# Side-chain swaps in a minibinder against translation initiation factor IF-3

The surface this binder covers on bacterial translation initiation factor IF-3 is mostly the face of a helix, together with the loops and strands beside it. The binder is a helical protein of 85 residues that meets this surface with its second and third helices.

Target sequence: MSKHIRVNEQIRAKEVRLIDADGNQAGIVSVREALELADQRELDLVEVSPEANPPVCKLLDFGKYKYQMSKKQAPSKKIDIKEIKIRPQIGIHDLELKVRNIRRFLDEGHKAKVVMFFRGREMARPELGLMVFERLTQMLPGKFNIEMKQKLEGNHITMVIGPSSK

Starting binder: SSAEERRAVRRFVNAFRRAAREVRALPPGSGESTRRIVFRAVATKNEYLDAVQQGKLSPAGEERVRQAITQVMSPLWEAVMREAQ

All structures and outcomes here are unverified predictions from a computer model, not measurements. Each candidate is built on the current lead, the best design so far, and compared with it.

## Candidate 1: R66→Q

R66, on binder helix 3, grazes the target's L140 and G142. The R66→Q mutant is predicted to bind less avidly than the current lead, which remains the starting design.

Q66 brushes target T137, Q138 and L140, and binder Q53 gains a hydrogen bond to target N145. These contacts do not explain the decline.

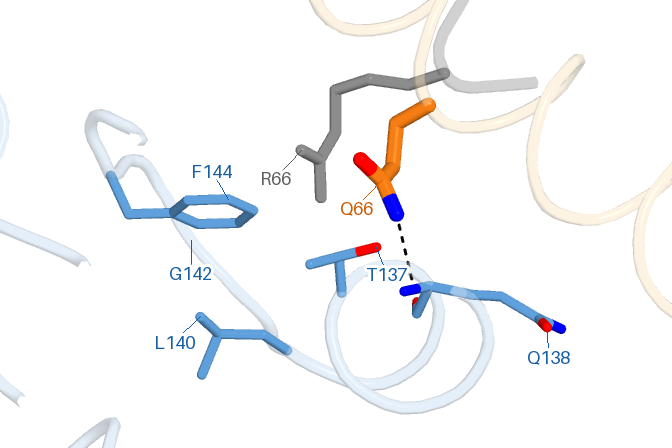
R66→Q near target T137, Q138, L140 and G142, with the old side chain gray, the new one orange and target residues blue. The close-ups each come from a single predicted structure, whose polar contacts are dashed; some don't hold up in repeat predictions, and the text doesn't count them.

## Candidate 2: D50→Q

D50, on binder helix 2, forms a salt bridge with the target's K149. With D50→Q, the model gives a looser binder than the current lead, and the swap is dropped.

Q50 makes only faint contact with that lysine. A neutral amide cannot form a salt bridge, which probably accounts for the loss.

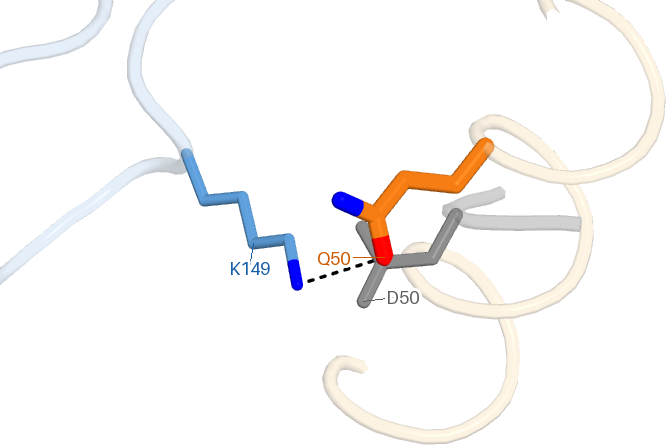
D50→Q beside target K149.

## Candidate 3: W77→L

W77, on helix 3, lies against the target's M131 and R135. Following W77→L, the target should be bound about as well as by the current lead, which keeps its place.

L77 holds on to target M131 but not R135, and binder E62 loses its salt bridge to target K143. A smaller hydrophobic side chain seems sufficient here, perhaps because it still covers the methionine.

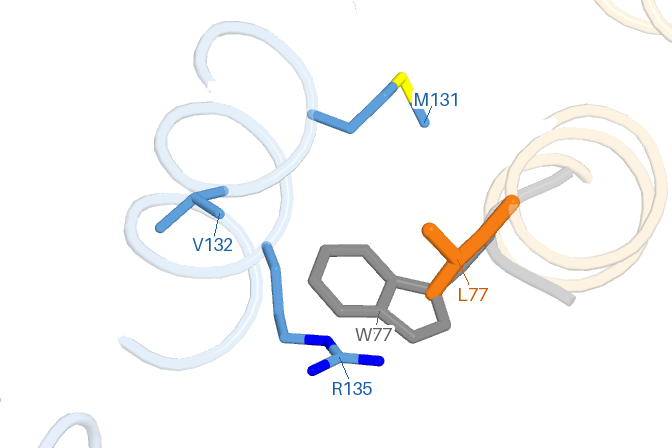
W77→L with target M131, V132 and R135.

## Candidate 4: N46→D

N46, on helix 2, rests against the target's K149. Of the current lead and the N46→D variant, the better predicted binder is the lead, by a wide margin.

The model cannot place the variant reliably, so its contacts are unknown. An acid beside a lysine looks attractive, but it may repel the binder's own D50 one turn away, or be costly to shield from water.

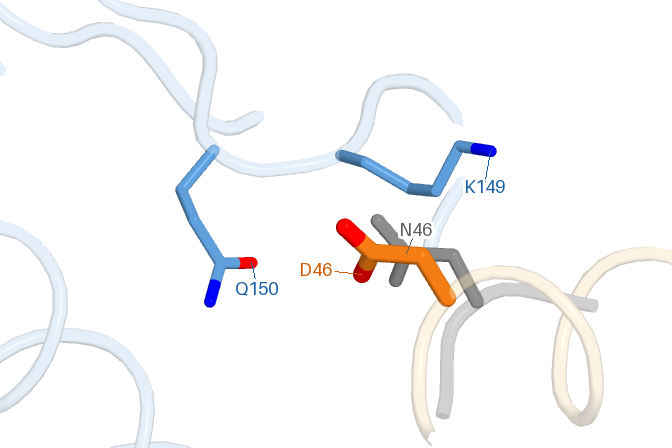
N46→D near target K149 and Q150.

## Candidate 5: L49→Y + M73→I

L49, on helix 2, has no lasting contact with the target, while M73, on helix 3, leans on target E134. Put simply, L49→Y + M73→I is expected to make the binder stick far less tightly, and both swaps are set aside.

No dependable binding arrangement emerges, and this candidate alone cannot show which swap is responsible.

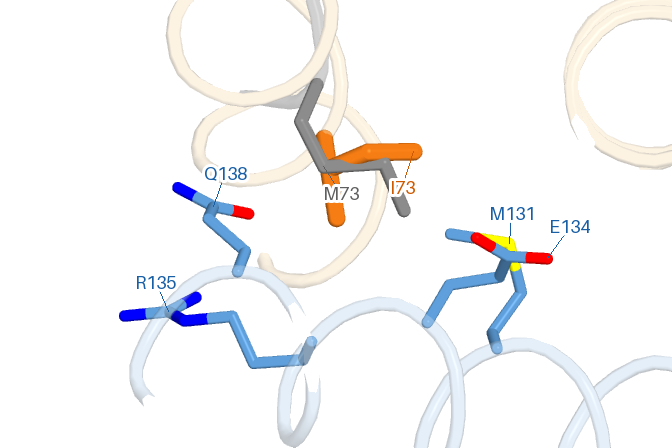
The M73→I swap of this pair, with target M131, E134, R135 and Q138.

## Candidate 6: M73→I

The methionine against target E134 is now replaced on its own. In the model, M73→I seems strongly unfavorable to binding, so the current lead stands.

Again the binding arrangement is uncertain. This swap is enough to account for the previous result, leaving the effect of L49→Y unknown. Isoleucine may be too bulky near the backbone to fit where flexible methionine does.

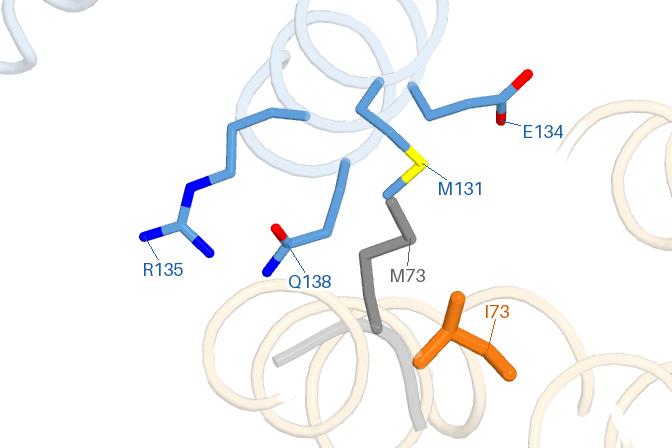
M73→I laid onto the earlier design's pose, with target M131, E134, R135 and Q138.

## Candidate 7: Q53→R + L76→E

Q53, on helix 2, makes no consistent target contact, and L76, on helix 3, nestles against target M131. The Q53→R + L76→E mutant is predicted to bind much less avidly than the current lead and is discarded.

The model finds no convincing placement. A carboxylate against a greasy methionine is a plausible cause, but so is an arginine near the target's lysines, and neither swap is tested alone.

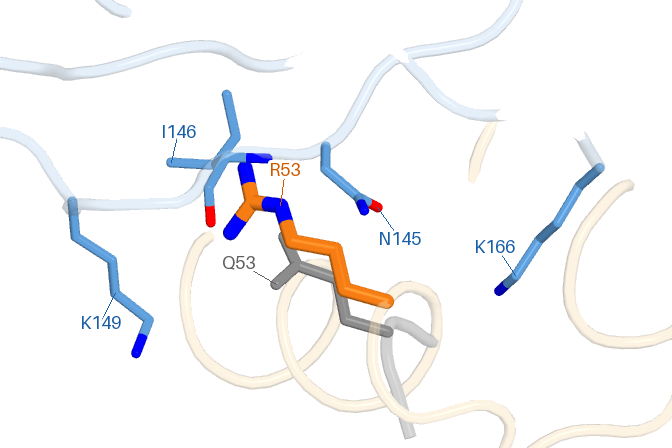
Q53→R laid onto the earlier design's pose, with target N145, I146, K149 and K166.

## Candidate 8: T70→N

T70, on helix 3, just reaches the target's Q138. With T70→N, the result is a tighter predicted binder, and it becomes the current lead.

N70 still only grazes target Q138, but other contacts shift. Binder V38 gains target L130, binder V42 trades target E134 for Q150, and binder K45 forms a hydrogen bond to target T137. Salt bridges from binder E62 to target K143 and from binder E83 to target R125 disappear. The benefit may come from a small reseating of the helices.

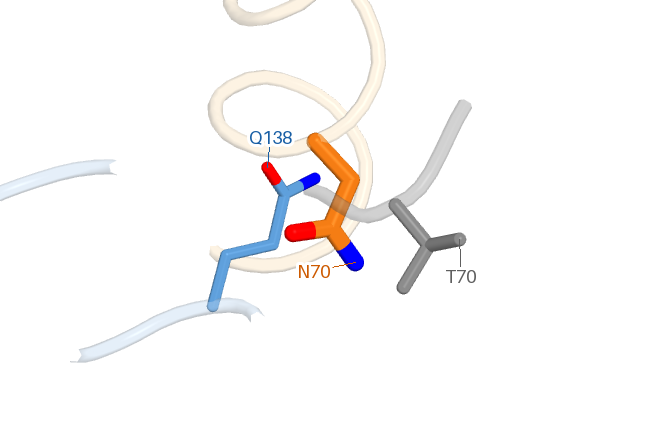
T70→N beside target Q138.

## Candidate 9: D50→N

In the current lead, D50 both lies against target K149 and pairs with its charge. Following D50→N, the target is expected to be bound far worse, so the aspartate stays.

N50 merely skims target I146 and K149. Binder V38 and V42 slip off target L130 and Q150, respectively, although binder E83 regains its salt bridge. Asparagine has nearly the shape of aspartate, so this result and D50→Q together suggest that the charge is what matters.

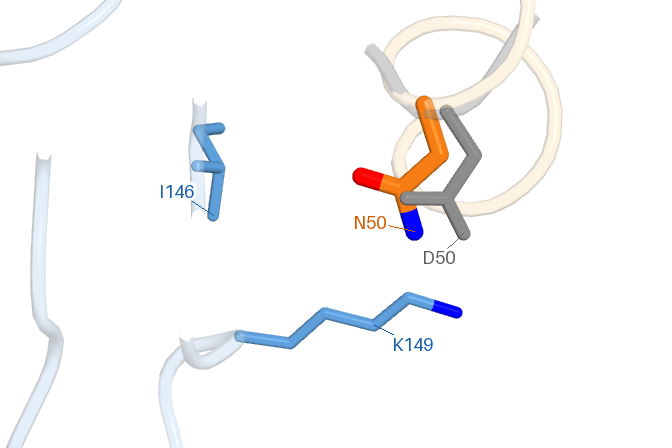
D50→N with target I146 and K149, the old binder laid onto the new pose.

## Candidate 10: M73→T + S74→N

M73 now sits against target M131, E134 and Q138, while its neighbor S74 has no persistent target contact. Of the current lead and the M73→T + S74→N variant, the better predicted binder is the variant, and both swaps carry forward.

T73 keeps target E134 and Q138 but gives up M131. N74 forms a hydrogen bond to target Q138, which binder I69 now also contacts, while binder K45 loses its bond to target T137. Polar side chains plausibly suit this polar patch, though neither swap can be credited alone. Threonine branches as isoleucine does, so branching by itself is unlikely to explain M73→I.

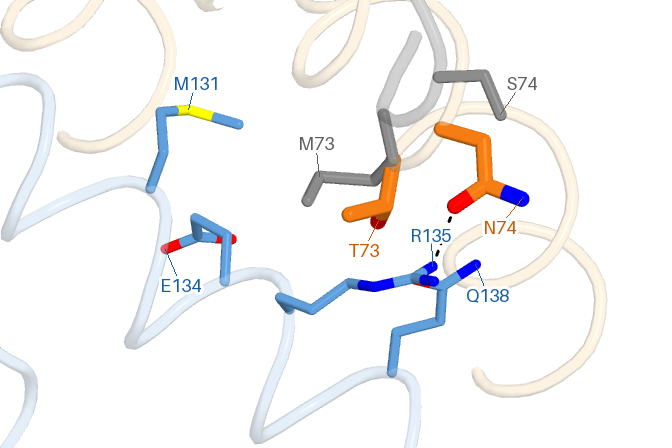
M73→T + S74→N with target M131, E134, R135 and Q138.

## Candidate 11: G31→R

G31, on helix 2, lightly touches the target's R125 and E127. Put simply, G31→R should make the binder stick more tightly, and this variant takes over as the current lead.

R31 lies against target R125 despite their like charges. Binder V38 recovers target L130 and binder K45 recovers target T137, while binder E83 loses its salt bridge. Arginines can stack, and arginine favors a helix more than glycine does. Either effect might outweigh the repulsion.

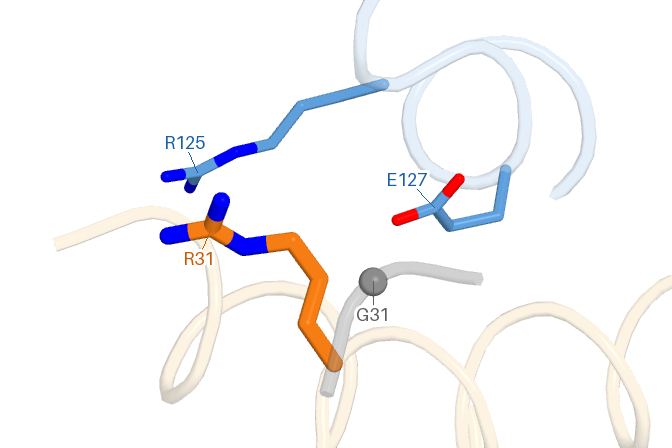
G31→R with target R125 and E127.

## Candidate 12: V80→F

V80, on helix 3, fits against target E127, L128 and M131. Placed in the current lead, V80→F appears highly unfavorable to predicted binding and is not kept.

The complex can no longer be modelled with confidence. The valine probably fills a snug space that cannot take an aromatic ring.

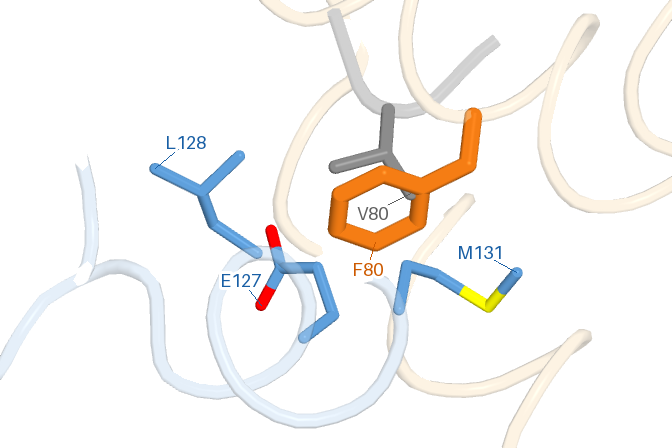
V80→F laid onto the earlier design's pose, with target E127, L128 and M131.

## Candidate 13: Q71→V

Q71, on helix 3, has no regular contact with the target. The Q71→V mutant is expected to bind less avidly than the current lead, so the glutamine remains.

V71 also stays clear of the target. Elsewhere, binder V38 loses target L130 and binder K45 loses its bond to target T137, while binder I69 regains target Q138. Valine's low helix preference may unsettle helix 3.

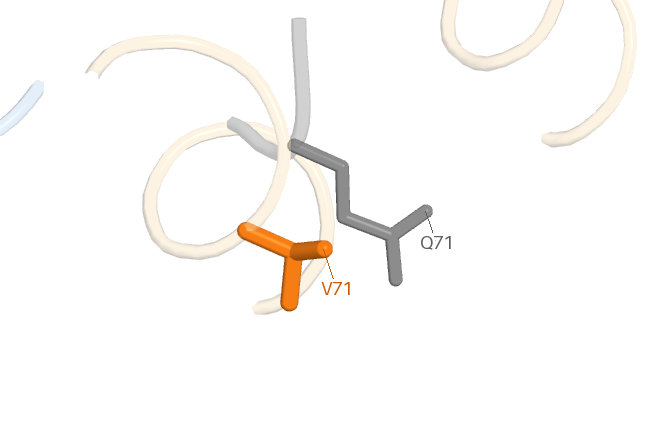
Q71→V, with no target residue close enough to draw.

## Candidate 14: F16→L

F16 sits on binder helix 1 and does not engage the target. With F16→L, the model gives a far looser binder, and the current lead is retained.

L16 makes no stable target contact either, yet the current lead's hydrogen bond from binder N70 to target Q138 is lost. The effect is presumably indirect, and the contacts do not explain its size.

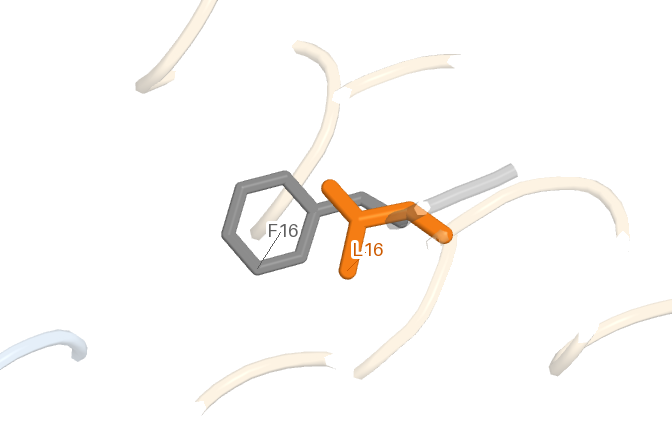
F16→L, the old binder laid onto the new pose, with no target residue close enough to draw.

## Candidate 15: F16→L + E62→Q

Neither F16 nor E62, on helix 3, holds a sustained target contact in the current lead. Following F16→L + E62→Q, the target should be bound about as well as before, and the lead is unchanged.

Neither new side chain engages the target. E62→Q appears to offset the cost of F16→L, for reasons the contacts do not reveal, so F16 cannot be called indispensable.

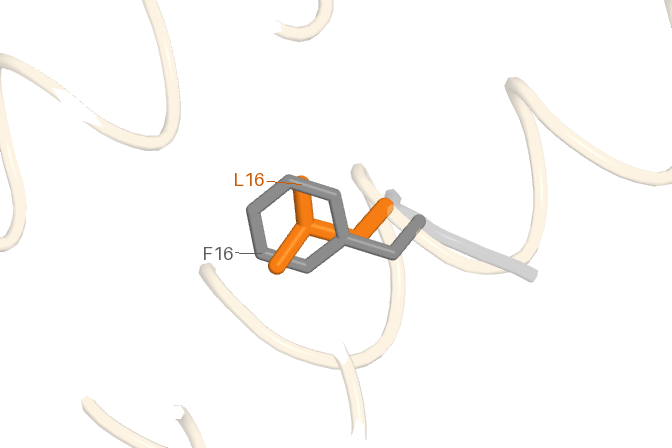
The F16→L swap of this pair, with no target residue close enough to draw.

## The final design

The best design is candidate 11, carrying G31→R + T70→N + M73→T + S74→N. It is predicted to bind far better than the starting design, with a confidently modelled interface.

Final binder: SSAEERRAVRRFVNAFRRAAREVRALPPGSRESTRRIVFRAVATKNEYLDAVQQGKLSPAGEERVRQAINQVTNPLWEAVMREAQ

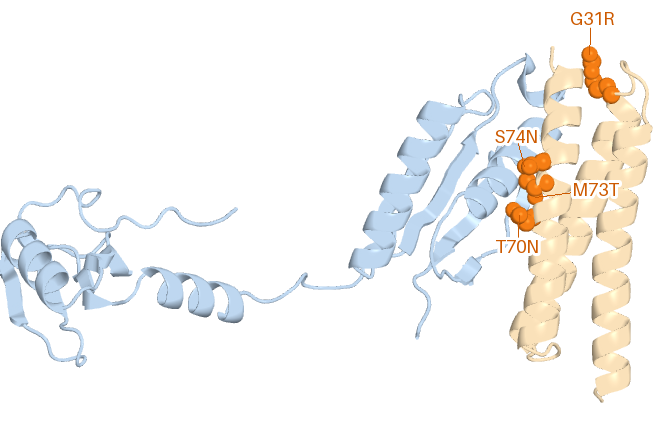
The whole final complex, with the target pale blue, the binder pale orange and side chains that differ from the start as orange spheres.

## What this target wants

The predictions favor a hydrophobic center over target L128, L130, M131 and L152, supplied by binder V38, F39, L76, W77, V80 and M81. Position 77 accepts leucine, whereas position 80 seems to need a compact side chain. The swaps leave V38, F39 and M81 untested.

Around target Q138, the model favors small polar residues: binder N70 and N74 form hydrogen bonds to it, and T73 rests against it. Target K149 is best served by a negative charge at binder position 50, with neutral asparagine at 46. Binder K45 pairs with target E134 and bonds to target T137, and arginine is preferred to glycine at position 31, beside target R125.

The predictions argue against neutralizing D50, or placing aspartate at 46, isoleucine at 73 or phenylalanine at 80. They also disfavor R66→Q and the pair Q53→R + L76→E. Positions away from the target need care too, since Q71→V and F16→L each weaken predicted binding when made alone.